# Shaping a minibinder for small nuclear ribonucleoprotein G

The target is small nuclear ribonucleoprotein G: MVSTPELKRYMDKKVVLQINGSRKVAGTMRGFDLFLNVVLDDAVELLQEEGKTSPLGSPTVIRGNSIVSIESLETVV

Our starting binder has 74 residues: SYERPLNPREKRALREILRIVRAAEGRLSKVEPLLAIASVLQSFSDSQVRAILRQVRREGGPPVSEASFGLPPQ

Here is the predicted structure of the unmutated complex.
Amino acid sequence: MVSTPELKRYMDKKVVLQINGSRKVAGTMRGFDLFLNVVLDDAVELLQEEGKTSPLGSPTVIRGNSIVSIESLETVV
Amino acid sequence: SYERPLNPREKRALREILRIVRAAEGRLSKVEPLLAIASVLQSFSDSQVRAILRQVRREGGPPVSEASFGLPPQ
């Protein structure tokens, strides 16, 4: 579980969210709130077969209660 | 297809979401209204979220991505 200060460093960075059901979503973080809900730009779901994605739209929101972990695809400070 | 009535807690969430959508003039292209909707829905199950969002669409709201809110695709 990540905290609100940790999320600030992901703003405008490309991230991968692991969500419930072993699903992964990649996108650019554009916002978050106190409940760790996250808004992504250019979001895609990363499918189990390597290299396959399913677009989710832009912008889209992922509920904080569905997020297992957050990884950055870029260097964060 | 079978459809159940929303319970009172779900109806309250529906009313709050419709207020957010109307204040955003039906546009969910901005961060703030999306976060506000997620906050309303944060304690509901996936099936409850689908039911609420279906009613939002029926009452003239814009569609929301099915992958949003942690929902699997249909």

On the target's strands and loops, the binder's second helix covers F32, F35, N37, V39 and V61. Its third helix meets target R63, and its tail runs past target L56, T60 and R23.

Every structure and effect here comes from a computational prediction, with no experiment to confirm it. Each candidate changes binder residues in the baseline, the best design so far.

## L35M, Q42D and A67R

Binder L35 rests on target F32, D33, N37 and V39, Q42 meets target F35 and N65, and A67 touches target L56. What happens if all three change?

Result: The calculation strongly disfavors this candidate. M35 keeps leucine's partners and R67 reaches target P55, but backbone hydrogen bonds to target N65 and R23 disappear. Those losses may contribute, though no single change can be blamed.

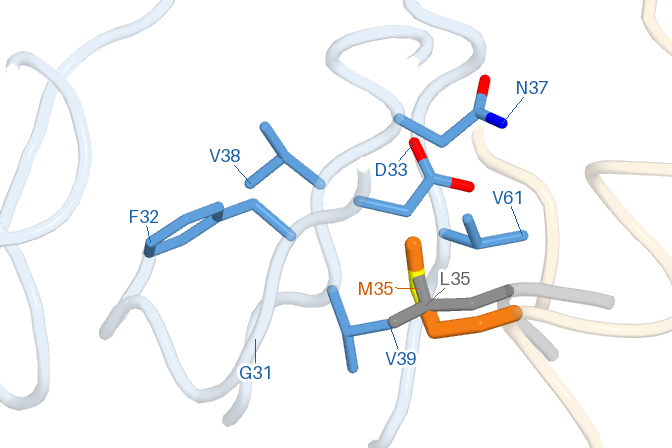
L35M is shown near target F32, N37 and V39, with the old side chain gray, the new one orange and target residues blue. These views use one predicted model apiece and draw its polar contacts as dashes; the description keeps to bonds found in a majority of the models.

## Q42D and S68D

Q42 bonds to target N65 through its backbone, while S68 in the tail hydrogen-bonds to target T60. How do two aspartates fare?

Result: The predicted effect is negative. The old contacts survive, and D68 adds a backbone bond to target V61, so the contacts leave the decline unexplained.

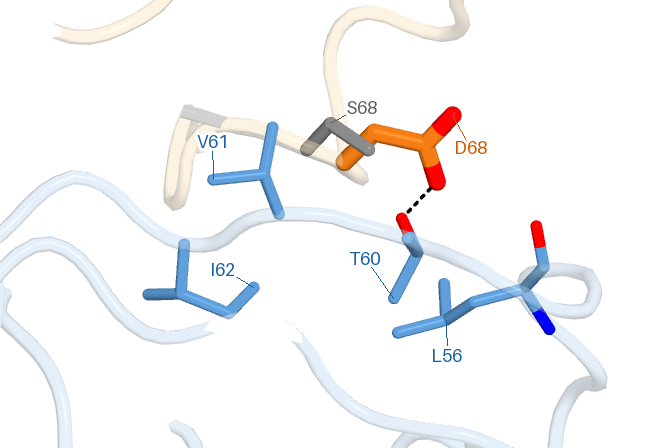
S68D appears beside target T60 and V61.

## S39Q and S68D

S39, on the second helix, lies against target F35. What if it grows into glutamine while S68, beside target T60, becomes aspartate?

Result: The predicted effect is about neutral, and the baseline stays. Q39 gains a hydrogen bond to target D33, while D68 trades target T60 for a backbone bond to target V61. The effects could be small or could cancel.

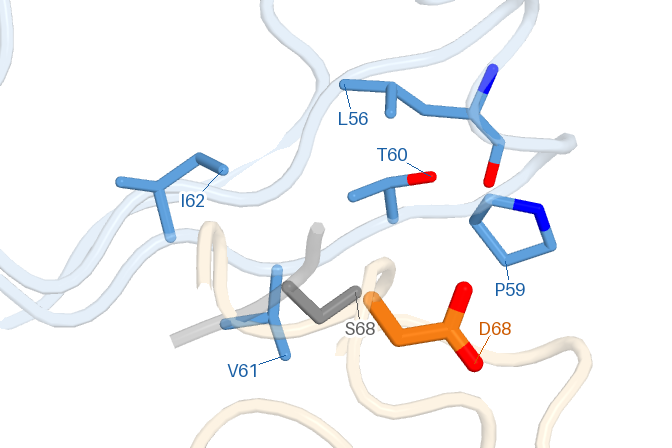
S68D is drawn with target P59, T60 and V61.

## S39Q and A67R

Suppose the same change beside target F35 accompanies arginine in place of A67, which touches target L56. What follows?

Result: The pair is favored by the calculation and enters the baseline. Q39 again bonds to target D33. R67 forms a salt bridge with target E45 and hydrogen bonds to target S54 and P55, although it approaches the like charge of target R23. Longer side chains plausibly help by reaching polar partners, but neither change is tested alone.

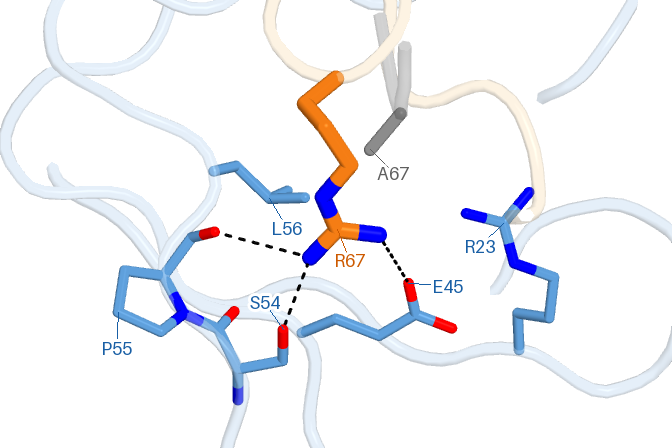
A67R sits among target R23, E45, S54, P55 and L56.

## L34K, Q42M and F69R

In this baseline, L34 covers target V39, P59 and V61, Q42 bonds to target N65, and F69 leans on target V61. What do two positive charges and a methionine do?

Result: The predicted effect is strongly negative. The binder cannot be placed reliably, so its new contacts are unknown. A likely cost is putting charges against nonpolar surface around target V61.

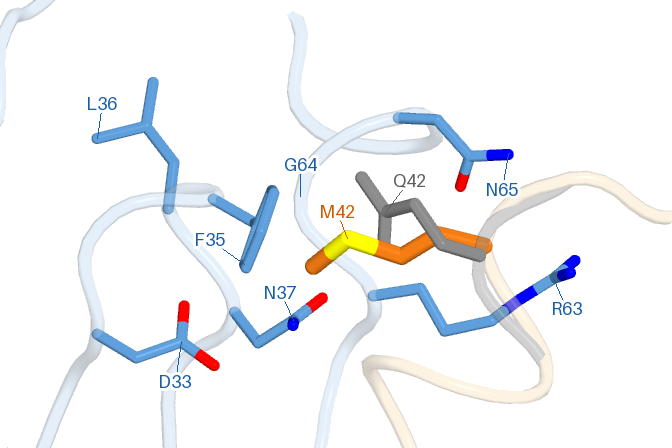
Q42M is overlaid on the earlier pose near target F35, R63 and N65.

## L35M and Q42D

L35 occupies the patch around target F32 and V39, and Q42 bonds to target N65. How do methionine and aspartate perform on this baseline?

Result: They are strongly disfavored by the calculation. M35 adds target G31 and D42 keeps its bond, but binder L41 loses its backbone bond to target R63. The end of the helix may sit less well.

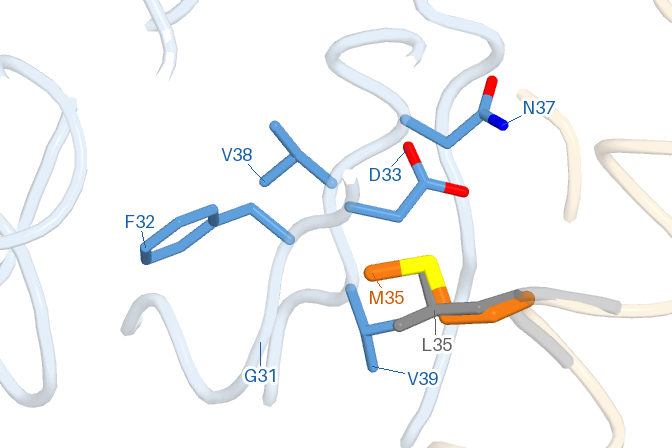
L35M faces target G31, F32, N37 and V39.

## Q42S, R67S and S68D

Q42 bonds to target N65, R67 pairs with target E45, and S68 now shares a backbone bond with target V61. What comes of changing them together?

Result: The calculation disfavors the combination. D68 adds a backbone bond to target T60, but both new serines only graze the target. Losing the polar bonds at positions 42 and 67 probably outweighs that addition.

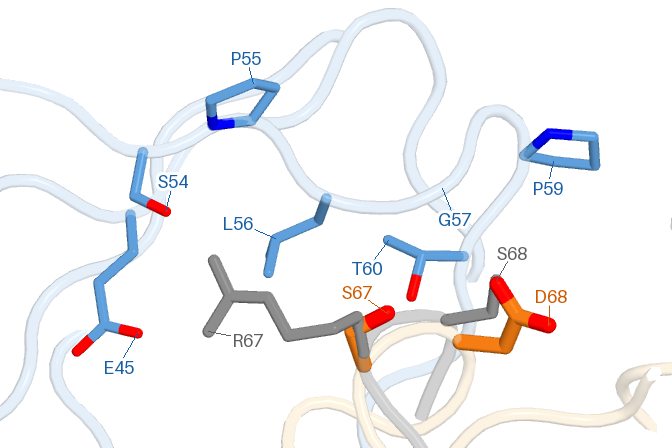
S68D and R67S are shown with target E45, S54, L56 and T60.

## A38L, L41E and L71R

Small A38 sits against target N37, while the backbones of L41 and L71 bond to target R63 and R23, respectively. How does the site respond to added bulk and charge?

Result: The predicted effect is large and negative, and no dependable arrangement of the complex emerges. Crowding at position 38 or repulsion between R71 and target R23 is conceivable, but neither can be checked.

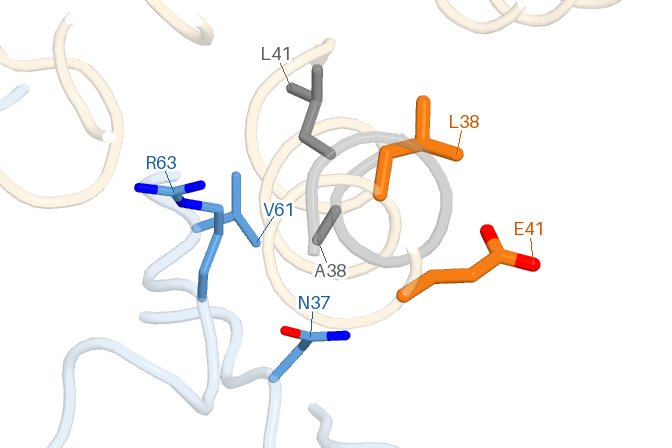
L41E and A38L are superimposed on the earlier pose beside target N37, V61 and R63.

## L35K and G70N

L35 covers target F32, D33, N37 and V39, and the backbone of G70 bonds to target R23. What would you expect from lysine and asparagine?

Result: This pair is heavily disfavored by the calculation. K35 bonds to the backbone of target F32 but leaves target D33, N37 and V39. N70 only brushes target V61, and both it and binder P72 lose target R23. Poorer nonpolar packing and the loss of glycine's flexibility may both matter.

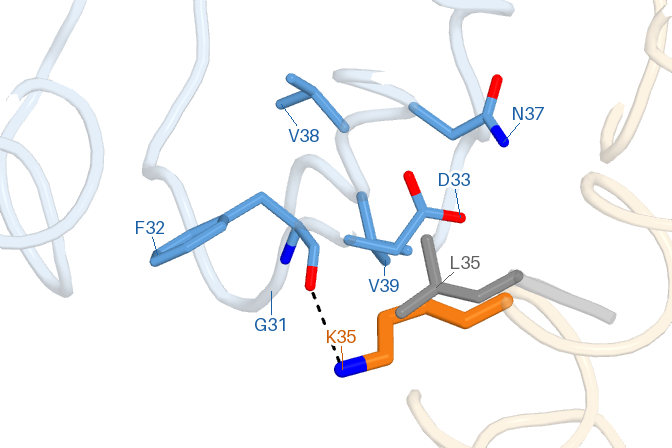
L35K is pictured with target G31, F32, N37 and V39.

## S29E and P72Y

Loop residue S29 lies at the fringe of target P59, and P72 rests on target R23. What happens when these outlying positions change?

Result: A negative effect is predicted. Both new residues keep the same neighbors, yet binder Q42 and G70 lose their backbone bonds to target N65 and R23. The cost may therefore be indirect.

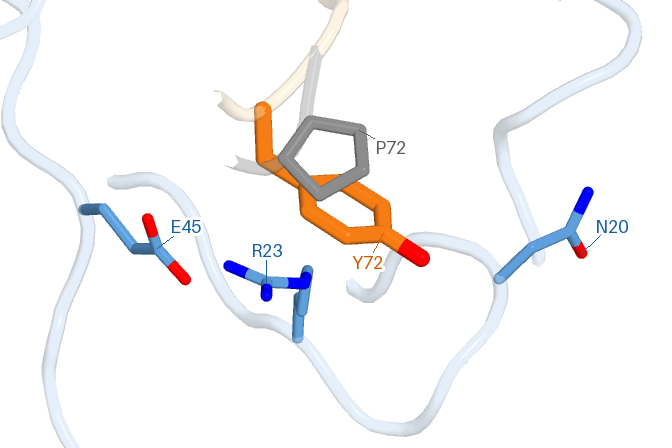
P72Y appears near target N20, R23 and E45.

## L35M and Q42N

Return to L35 on target F32 and V39, and Q42 at target N65. How does methionine fare alongside a shorter, uncharged amide?

Result: The calculation strongly disfavors it. M35 adds target G31, while N42 touches target F35 and loses the bond to target N65. This suggests that negative charge is not the whole difficulty in the Q42D candidates.

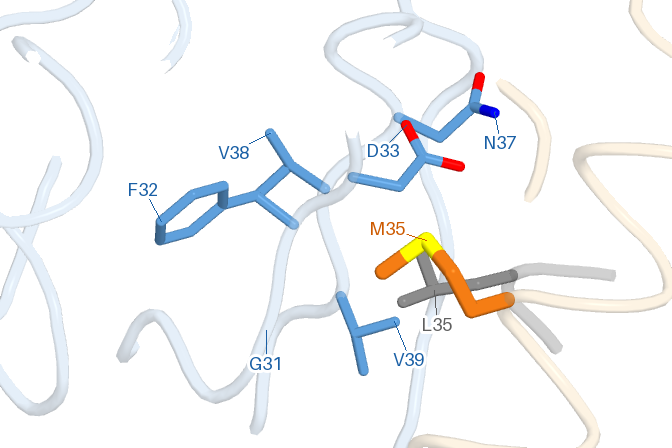
L35M lies beside target F32, D33, N37 and V39.

## K30R, P33M and S68D

K30 and P33, in the second helix, have no lasting target contact, while S68 bonds to the backbone of target V61. What does this trio of changes do?

Result: The predicted effect is positive, and all three are carried forward. Binder R30 settles against target P59, M33 has no consistent partner, and D68 keeps the backbone bond. Some contacts lapse, including that of R67 with target S54. The new packing may help, as may removing a helical proline, but the credit cannot be divided.

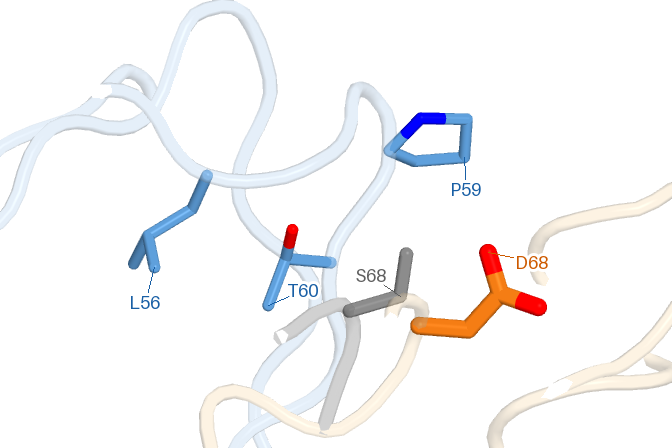
S68D is shown alongside target L56, P59 and T60.

## L35M and S45T

L35 now touches target F32, N37 and V39, and loop residue S45 skims target R63. What follows from two conservative changes?

Result: The calculation is essentially indifferent, so the baseline stands. M35 adds target D33 and V61, while T45 remains peripheral. Methionine seems tolerable here, so its earlier setbacks may depend on the accompanying changes at position 42 or on the baseline.

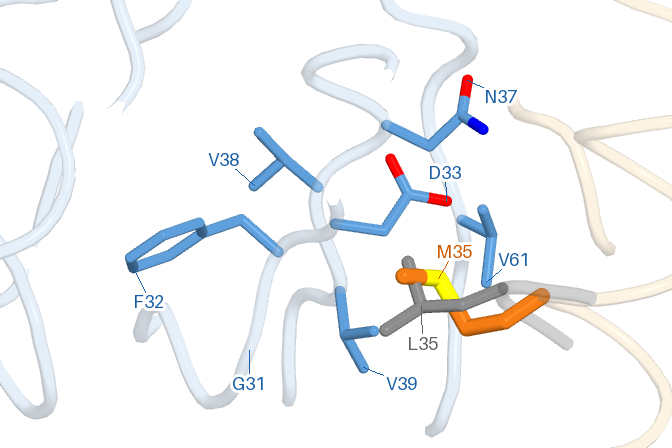
L35M is drawn against target F32, D33, V39 and V61.

## A38Q, R67S and L71W

A38 rests on target N37. R67 now only grazes target G57 and T60, as L71 does target R23. How do glutamine, serine and tryptophan compare?

Result: The predicted effect is strongly negative. Q38 reaches target V61 and R63, S67 bonds to target T60, and W71 spreads over target I19, R23, V25, L56 and I62. However, backbone bonds to target N65 and R23 vanish, and binder V49 leaves target R63. The added bulk may displace more useful contacts.

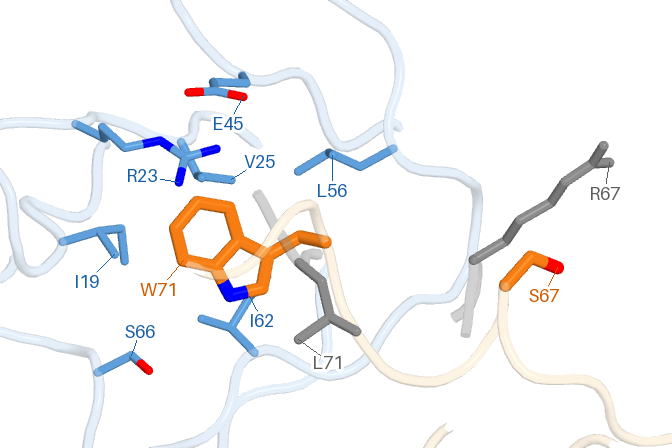
L71W and R67S appear with target I19, R23, V25, L56 and I62.

## Q42D and S47D

Q42 bonds to target N65, whereas S47 in the third helix has no regular target partner. What if both become acidic?

Result: The candidate is disfavored by the calculation. D42 keeps its bond, D47 stays unengaged, and the tail gains bonds to target T60, but binder V49 loses target R63. That loss may contribute.

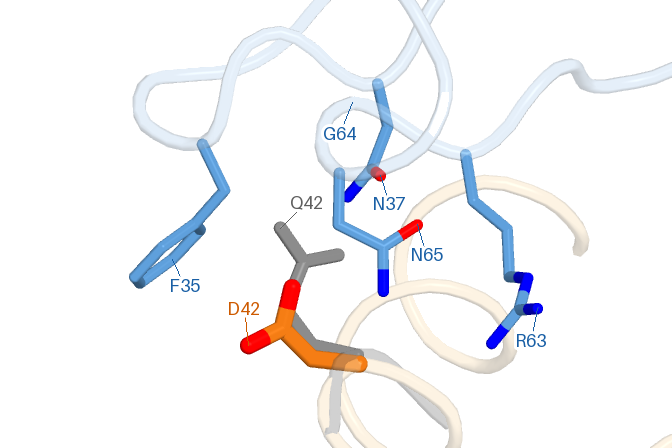
Q42D is pictured near target F35, R63 and N65.

## F69I and L71E

F69 lies on target V61, and L71 lightly meets target R23. What do a smaller nonpolar residue and an acid bring?

Result: The calculation disfavors them by a wide margin. I69 stays on target V61 and E71 forms a salt bridge with target R63, but binder V49 loses that arginine and G70 loses target R23. The new bridge may pull the interface out of its earlier arrangement.

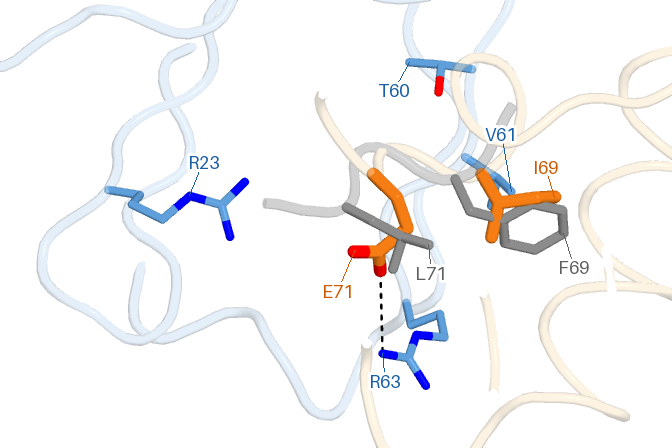
F69I and L71E are shown with target R23, T60, V61 and R63.

## What this target wants

The best design overall carries K30R, P33M, S39Q, A67R and S68D: SYERPLNPREKRALREILRIVRAAEGRLSRVEMLLAIAQVLQSFSDSQVRAILRQVRREGGPPVSERDFGLPPQ

The calculation strongly favors it over the start, and its interface is predicted with confidence.

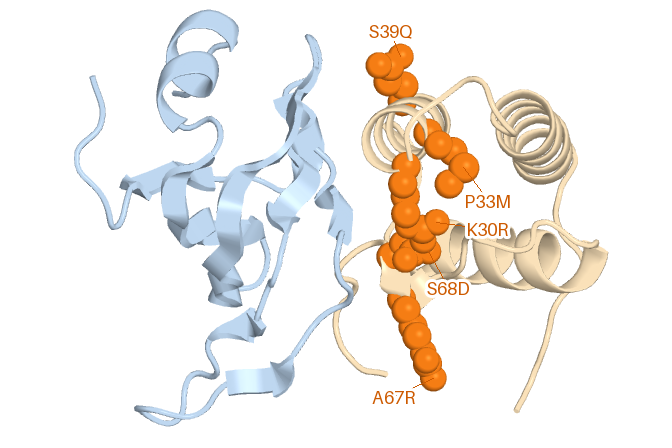
The final complex shows the target in pale blue and the binder in pale orange, with side chains that differ from the start as orange spheres.

The predictions favor nonpolar side chains at binder positions 31, 34, 35 and 69, covering target F32, V39, P59 and V61, with a small alanine at 38. Target R63 is held by the D46 salt bridge, V49 packing and the backbones of L41 and F44. Glutamine is preferred at 42, where every candidate with a replacement is disfavored, though always with other changes present. In the tail, G70 and P72 hold target R23.

Around this core, the favored combinations supply arginine at 30 and 67, methionine at 33, aspartate at 68, and glutamine at 39 reaching target D33. The predictions argue against charges on the nonpolar patch, and against extra bulk or new salt bridges that come at the expense of existing contacts with target R23, R63 and N65.